# Nanobody substitutions against antitoxin epsilon/PezA domain-containing protein

Target, from Selenomonadaceae: MRTKGGDTMTLEYNVTIHLEVLREGFAELLSDIRRFKDFVGVAAMDQRHPLAIFEKQVIGLYHGILGSGYNTMADVQELKGQLIFARAYIREMETEYAGELQRTGA

Starting nanobody, numbered sequentially along the chain: QVQLVESGGGLVQAGGSLRLSCAASGSISSLSHVGWYRQAPGKERELVAAIFIRSGSTYYADSVKGRFTISRDNAKNTVYLQMNSLKPEDTAVYYCAAQPEPFSSQYWGQGTQVTVSS

Structure prediction before any mutation:
């Protein structure tokens, strides 16, 4: 494979570094989702629960990163947005759960 | 389906301000979030700001923090991007986009041009 000096290697290096950071971010998100599912009491076989659906979607993205399904700066930008939105989504679910506990006089 | 229409773009001198509007054809209260993206010539489209509808939480890219403010008016089904202290590097086509659920397909507007002259 012919390479052009530093430009090709620099681009590949930048994508790789960004994907490594994103992989760590999605792994942390998966851990947070699983911990919250355990806290709420979602059964492992309950595939219809919103948290189980959300986890499955995050697993898909995480495995896509591990399996080299993403390899461009456009992919990096898309995954960055998805991670930002997914983190906000779980925070909203956590806040709603805490609010429901307060309303029921826990 | 939700239709999104951007407006408020134009030509402005550096240091100036513009307010972009993203009007939705349906209720924005059913959406997970609404975001503003921009794409400058030759660059990848990037997320600039977002508002999460249920919580009211906001996100800003580092390049715009302190200068841009996203807000919403649920009664008008509209999301705004107030852009202050504009710089030539803010020149881009600005798009609004929305998702009803995380990881679903985004609905995109057609875009509005913002040009900041020095």
């Amino acid at each position: 494979m012919r390479t052009k000096g530093g430009d090709t290697m620099t681009l590949e290096y930048n994508v790789t570094i960004h994907l490594e950071v994103l992989r760590e971010g999605f792994a942390e998100l998966l851990s947070d989702i699983r911990r919250f599912k355990d806290f709420v009491g979602v059964a492992a076989m309950d595939q219809r629960h919103p948290l189980a659906i959300f986890e499955k979607q995050v697993i898909g993205l995480y495995h896509g990163i591990l399996g080299s399904g993403y390899n461009t700066m456009a992919d990096v930008q898309e995954l960055k947005g998805q991670l930002i939105f997914a983190r906000a989504y779980i925070r909203e679910m956590e806040t709603e759960y805490a609010g429901e506990l307060q309303r029921t006089g826990a | 389906q939700v239709q999104l229409v951007e407006s408020g773009g134009g030509l402005v001198q550096a240091g100036g301000s513009l307010r972009l509007s993203c009007a939705a054809s349906g209720s924005i209260s059913s959406l997970s979030h609404v975001g503003w993206y921009r794409q400058a010539p030759g660059k990848e489209r990037e997320l600039v700001a977002a508002i999460f509808i249920r919580s009211g939480s906001t996100y800003y890219a580092d390049s715009v923090k302190g200068r841009f403010t996203i807000s919403r008016d649920n009664a008008k089904n509209t999301v705004y991007l107030q852009m202050n202290s504009l710089k030539p590097e803010d020149t881009a086509v600005y798009y609004c986009a929305a998702q009803p659920e995380p990881f679903s397909s985004q609905y995109w507007g057609q875009g509005t041009q913002v040009t900041v002259s020095s």

All structures and outcomes here are computed predictions, and none has been confirmed by experiment.

## The CDR2 loop

The first step, S55P, underperforms the starting design by a wide margin in silico. In that parent, binder Ser55 of CDR2 hydrogen-bonds to target Glu92 through both backbone and side chain, whereas the variant cannot be placed reliably. Proline has neither an amide hydrogen nor a hydroxyl, and it may also distort the loop.

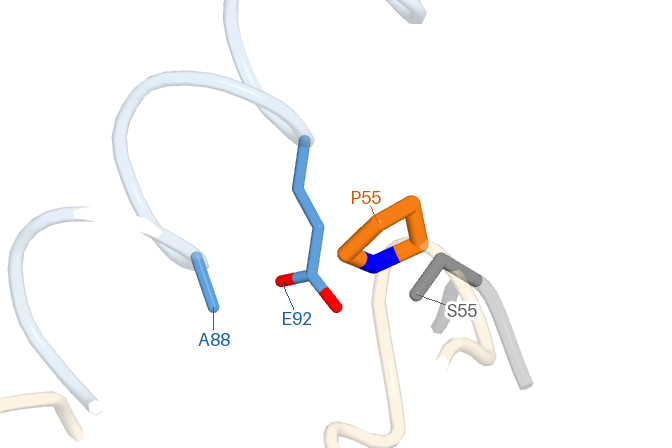
S55P laid onto the parent's pose near target Ala88 and Glu92, with the old side chain gray, the new one orange and target residues blue. Here and below, any dashes link polar atoms that lie close in one sampled model; a bond that most other predictions lack is treated as absent in the text.

F52Y, also in CDR2, is much less likely to bind, by the model. The parent's Phe52 rests against target Phe85 and Ala88, and with tyrosine no dependable complex emerges. This nonpolar contact may have no room or partner for an added hydroxyl.

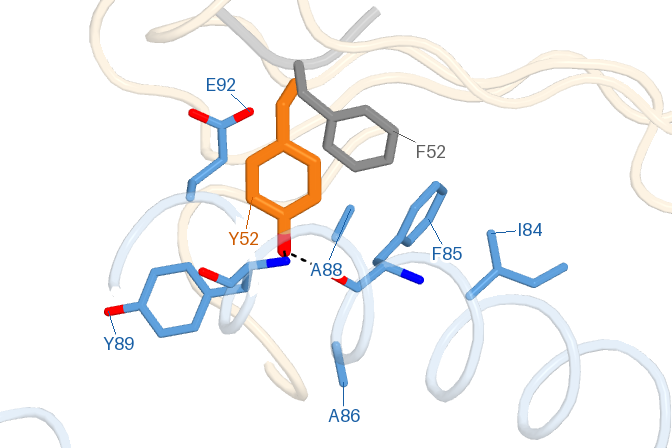
F52Y with target Phe85, Ala88, Tyr89 and Glu92 among the residues drawn.

## CDR3 and CDR1 at the target's aromatic residues

In CDR3, P102I underperforms the parent in silico. Binder Pro102 lies against target Tyr89. Isoleucine keeps that contact and reaches target Phe85, but the backbone hydrogen bond from binder Ser55 to target Glu92 disappears. A bulkier, less constrained residue may shift the binder enough to disturb CDR2.

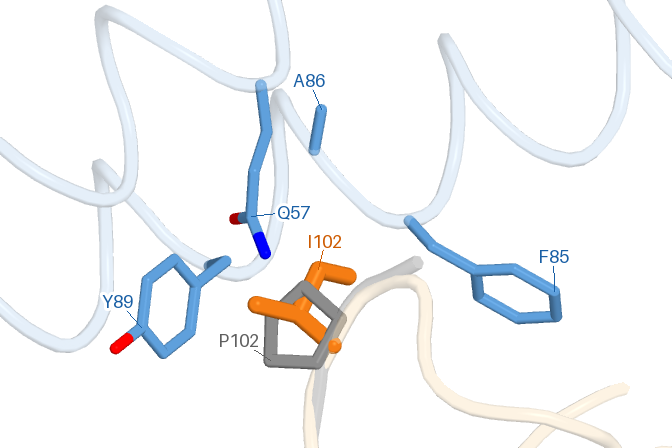
P102I beside target Gln57, Phe85, Ala86 and Tyr89.

With P102F, the model finds binding far less likely. The proline's contact with target Tyr89 gives way to an uncertain placement of the whole binder. Together, the two substitutions suggest that this site suits a compact, rigid residue.

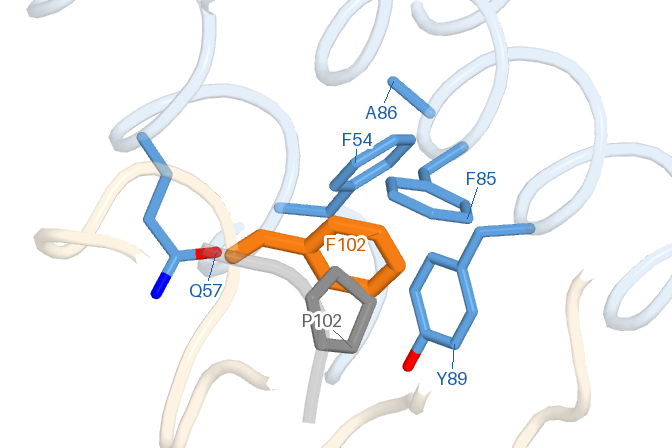
P102F among target residues including Phe54, Phe85 and Tyr89.

H33N, in CDR1, outperforms the parent in silico and is carried forward. Asparagine touches target Phe85 just as histidine does, while binder Phe103 loses its contact with target Gln82. The smaller side chain may fit more easily beside the target's ring, but the contacts do not explain the gain.

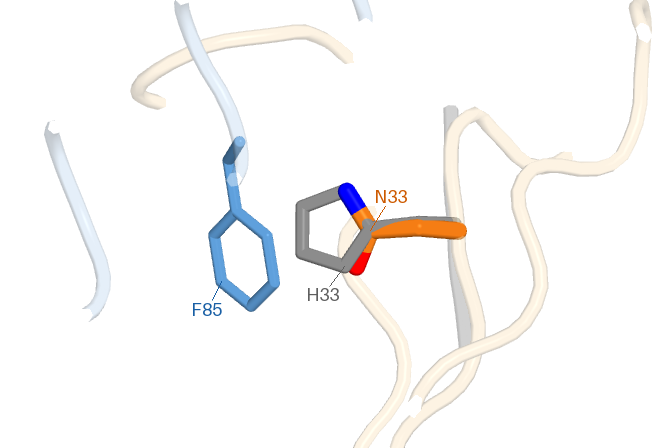
H33N next to target Phe85.

## CDR2 along the target helix

Y59P, at the end of CDR2, heavily underperforms the H33N parent in silico. Binder Tyr59 leans on target Ile84, and the proline variant has no well-defined binding position. Proline's restricted backbone probably disrupts the strand that carries this residue.

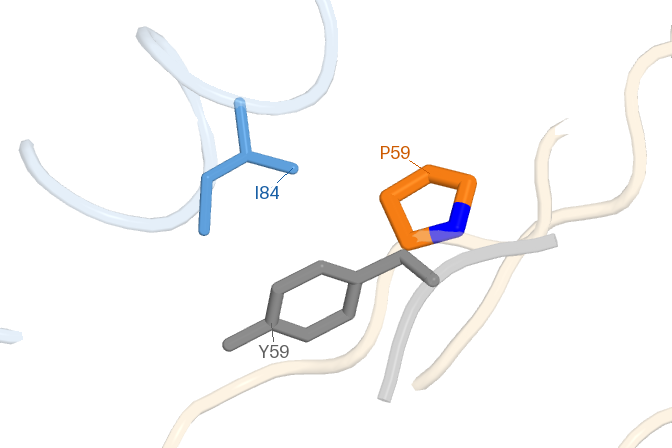
Y59P near target Ile84.

Y59G is more likely to bind than the parent, by the model, so the parent becomes H33N+Y59G. Glycine gives up the ring's contact and only grazes target Ile84, Ala88 and Arg91. New contacts form in the binder's framework, however: Tyr37 with target Phe85, Glu44 with target Gln77, and Leu47 with target Gly81. Removing the ring may let the framework settle closer to the helix.

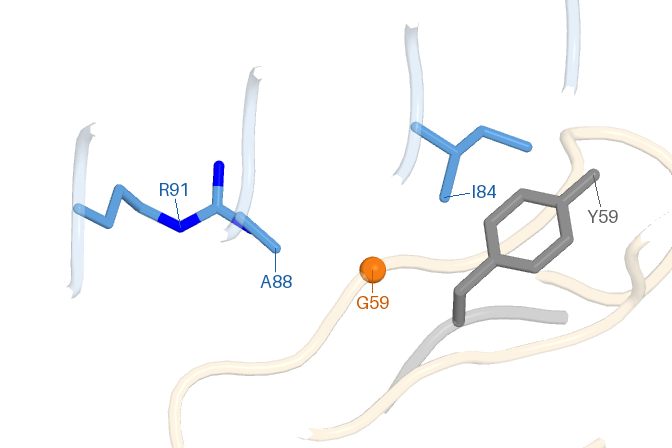
Y59G with target Ile84, Ala88 and Arg91.

F52L falls far below this parent in silico. Binder Phe52 now nestles among target Phe85, Ala88, Tyr89 and Glu92, and leucine yields no trustworthy arrangement. Hydrophobicity alone seems insufficient where a flat ring spans neighbouring helical turns.

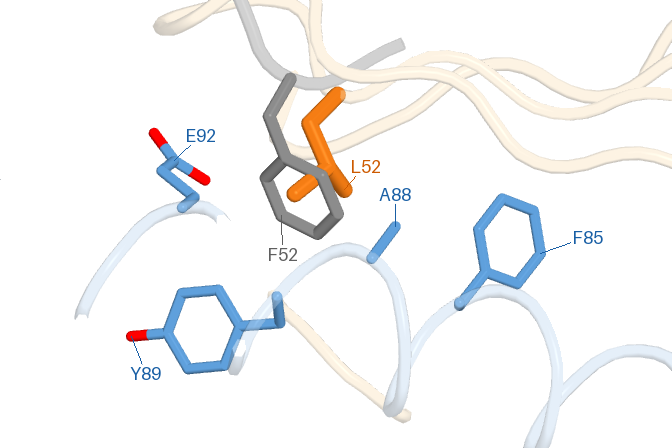
F52L facing target Phe85, Ala88, Tyr89 and Glu92.

At the start of CDR2, A50F makes binding much less likely, by the model. Alanine touches target Phe85, and phenylalanine extends this to Ile84 and Ala88. Binder Phe103 also gains contact with target Phe85, but binder Tyr37 and Leu47 lose it, and binder Ser57 loses its hydrogen bond to the backbone of target Ala88. The larger ring appears to wedge the surrounding surfaces apart.

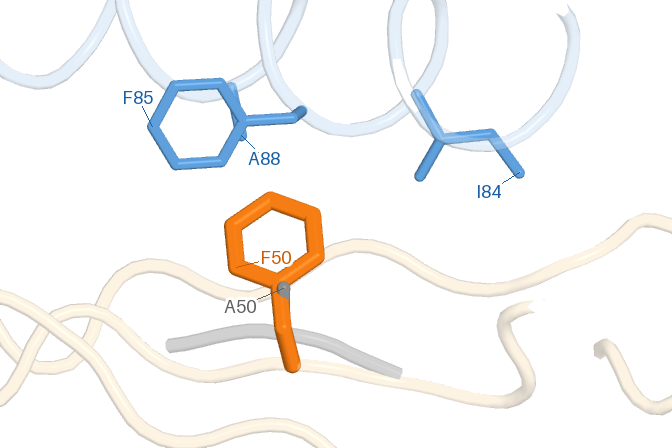
A50F against target Ile84, Phe85 and Ala88.

R54K, in CDR2, performs on a par with the parent in silico and is not kept. Lysine forms the same salt bridge with target Glu96 as arginine, so either positive side chain seems adequate for this pairing.

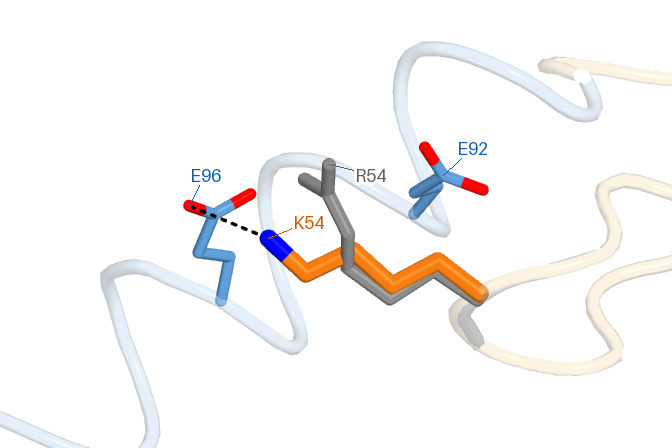
R54K near target Glu92 and Glu96.

A50R underperforms sharply in silico. The alanine's contact with target Phe85 is replaced by a complex that the model cannot resolve. As with phenylalanine, bulk is the likely problem, compounded here by a charge against a nonpolar surface.

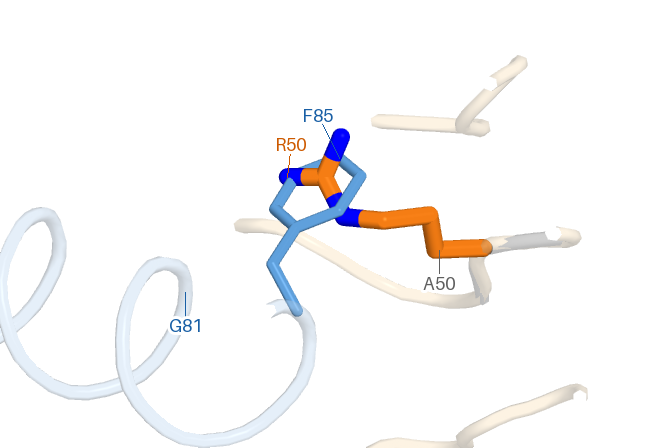
A50R laid onto the parent's pose beside target Gly81 and Phe85.

## The CDR3 aromatic site and the polar edge of CDR2

F103W, in CDR3, is about as likely to bind as the parent, by the model, and the parent stays. Binder Phe103 sits against target Phe54, Gln57 and Tyr89. Tryptophan retains these and adds target Phe85, which binder Tyr37 no longer touches. The site seems to accept a larger aromatic ring without net benefit.

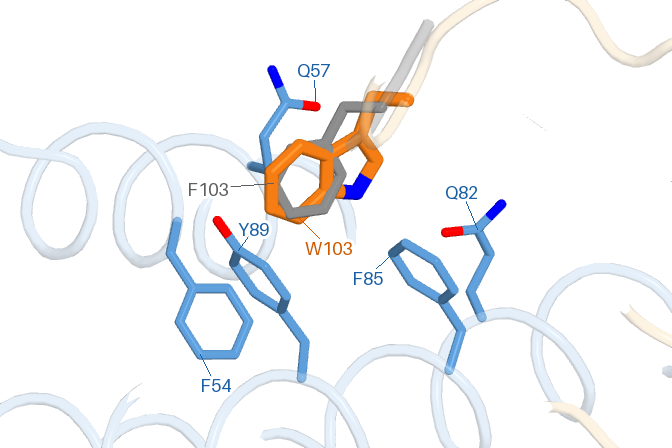
F103W among target Phe54, Gln57, Gln82, Phe85 and Tyr89.

Back in CDR2, S57R greatly underperforms the parent in silico. Binder Ser57 hydrogen-bonds to the backbone of target Ala88 and touches target Glu92, while the arginine variant's placement is unreliable. A long, positive side chain may be crowded so near the helix, or repelled by target Arg91.

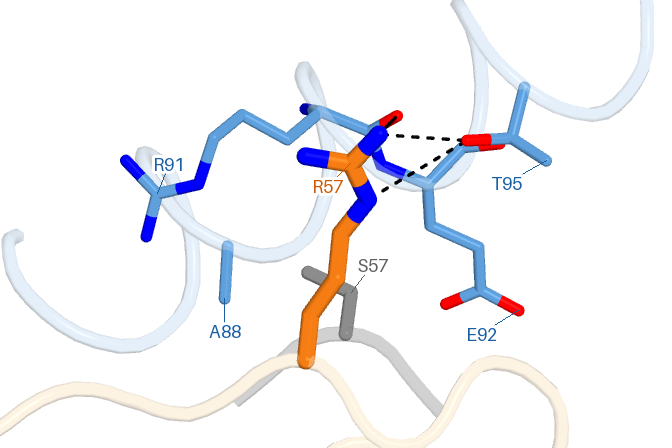
S57R with target Ala88, Arg91, Glu92 and Thr95.

The model rates S55D as far less likely to bind. In this parent, binder Ser55 touches and hydrogen-bonds to target Glu92, but aspartate leaves no convincing complex. Repulsion between two neighbouring carboxylates is a plausible cause.

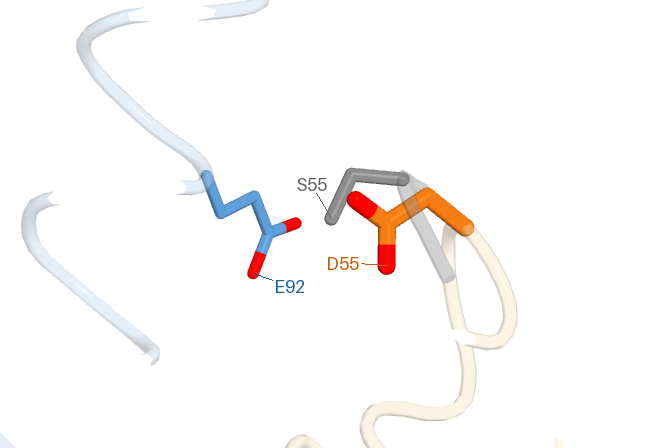
S55D beside target Glu92.

S57N roughly matches the parent in silico and is not adopted. Asparagine trades the hydrogen bond to the backbone of target Ala88 for one to the backbone of Arg91, a residue it also rests against, and bonds to target Glu92 and Thr95. Meanwhile, binder Tyr37 loses contact with target Phe85, and binder Ser55 no longer fits closely against target Glu92. Gains and losses appear to cancel for this short, neutral polar residue.

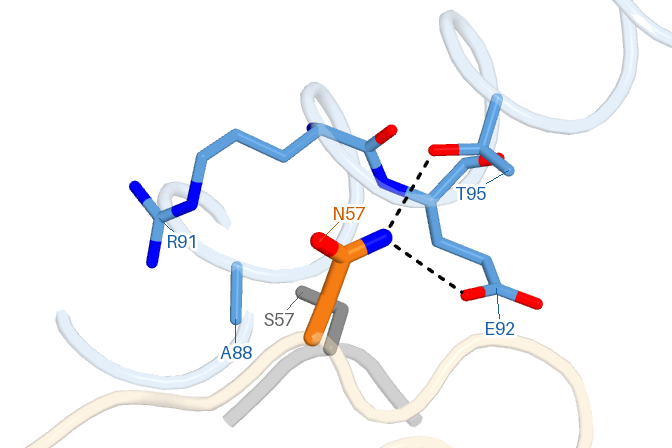
S57N with target Ala88, Arg91, Glu92 and Thr95.

For F103L, the modelled likelihood of binding drops steeply. The phenylalanine's contacts with target Phe54, Gln57 and Tyr89 have no reliable counterpart, because the variant's position is uncertain. Since tryptophan is tolerated, the site probably needs a broad aromatic face that leucine cannot supply.

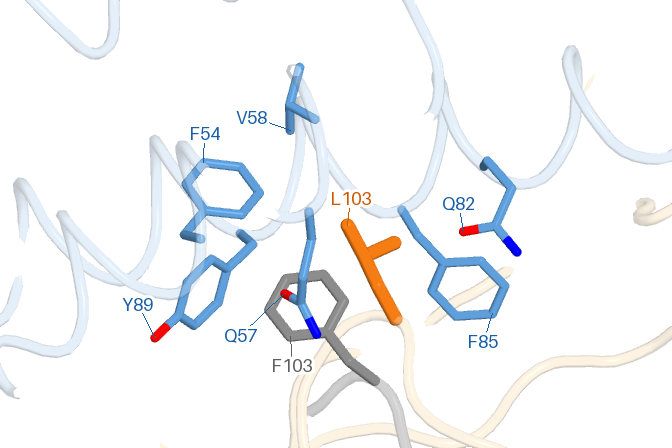
F103L among target residues including Phe54, Gln57 and Tyr89.

F103Q also underperforms by a large margin in silico. The binder moves, and Gln103 meets target Tyr97 in place of Phe54, Gln57 and Tyr89. Binder Tyr37 leaves target Phe85, and binder Pro102 leaves target Tyr89. This suggests that an aromatic ring at position 103 helps hold the whole binder in place.

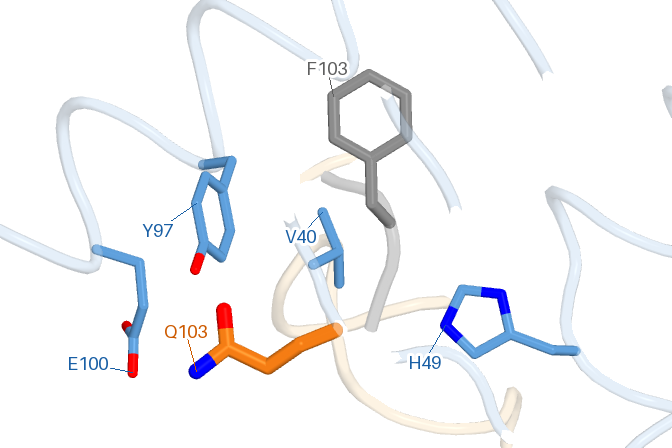
F103Q with the old binder laid onto the new pose, near target Val40, His49, Tyr97 and Glu100.

## CDR2 between target Phe85 and Glu96

F52V leaves the binder much less likely to bind, by the model. Where Phe52 bridges target Phe85, Ala88, Tyr89 and Glu92, valine supports no credible complex and is probably too short. With tyrosine and leucine also faring poorly, the site appears specific for an unsubstituted phenyl ring.

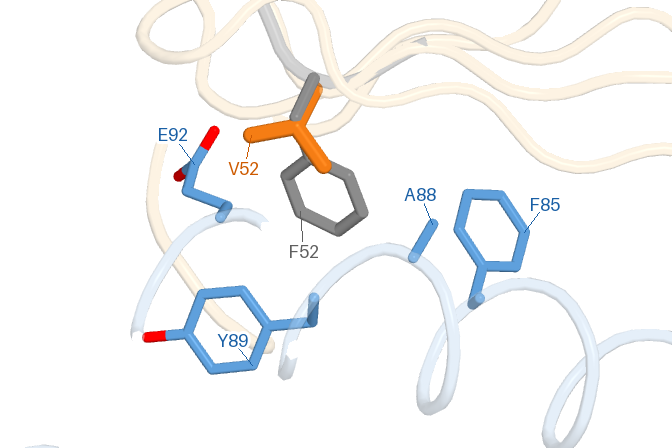
F52V laid onto the parent's pose at target Phe85, Ala88, Tyr89 and Glu92.

S55Y outperforms the parent in silico and is retained. Where serine engages only target Glu92, tyrosine lies across Glu92, Thr95 and Glu96 and makes a backbone hydrogen bond to Glu92. Binder Ser57 gives up its bond to the backbone of target Ala88, but gains contact with target Arg91 and hydrogen bonds to target Glu92 involving both backbones. The salt bridge between binder Arg54 and target Glu96 is lost, so the broader coverage and rearranged bonds apparently outweigh it. Unlike proline and aspartate, tyrosine keeps the backbone amide hydrogen while adding no negative charge.

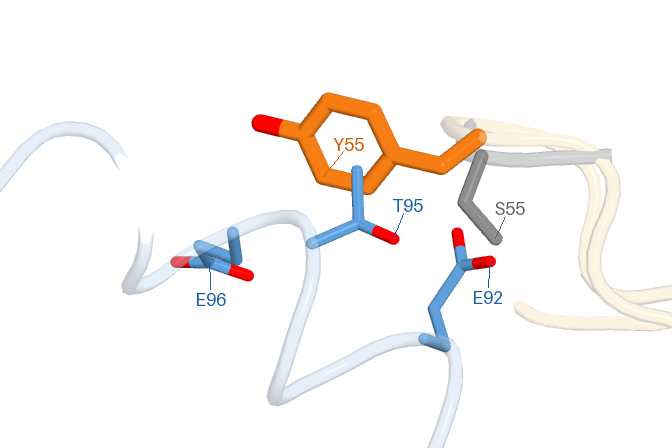
S55Y against target Glu92, Thr95 and Glu96.

## The overall interface

The best design, H33N+Y59G+S55Y, far outperforms the starting nanobody in silico, and its interface is predicted with confidence.

Its sequence is: QVQLVESGGGLVQAGGSLRLSCAASGSISSLSNVGWYRQAPGKERELVAAIFIRYGSTGYADSVKGRFTISRDNAKNTVYLQMNSLKPEDTAVYYCAAQPEPFSSQYWGQGTQVTVSS

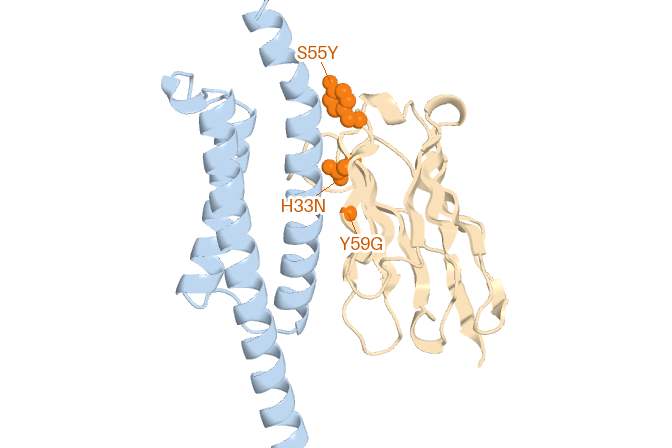
The whole final complex, with the target pale blue, the binder pale orange and the side chains that differ from the start as orange spheres.

The predictions favor a binder that fits closely around target Phe85, which binder Asn33, Leu47, Ala50 and Phe52 all touch. Position 52 favors phenylalanine, position 50 a small side chain, and position 33 asparagine over histidine. Glycine at 59 appears to help the framework approach, with binder Leu47 also on target Gly81 and Ile84, and binder Glu44 on target Met73, Ala74 and Gln77.

In CDR3, the model favors compact proline at 102 against target Tyr89, and phenylalanine or tryptophan at 103 against target Phe54, Gln57 and Tyr89. At the polar end of the site, it favors tyrosine at 55 across target Glu92, Thr95 and Glu96, and a short, neutral hydrogen-bonding residue at 57. The backbone of binder Thr58 adds a hydrogen bond to target Arg91, while the salt bridge from position 54 appears dispensable once Tyr55 is present.

The predictions disfavor bulk at 50 and 102, nonaromatic residues at 52 and 103, and even an added hydroxyl at 52. They also weigh against proline at 55 or 59, a negative charge at 55 beside target Glu92, and a long, positive side chain at 57.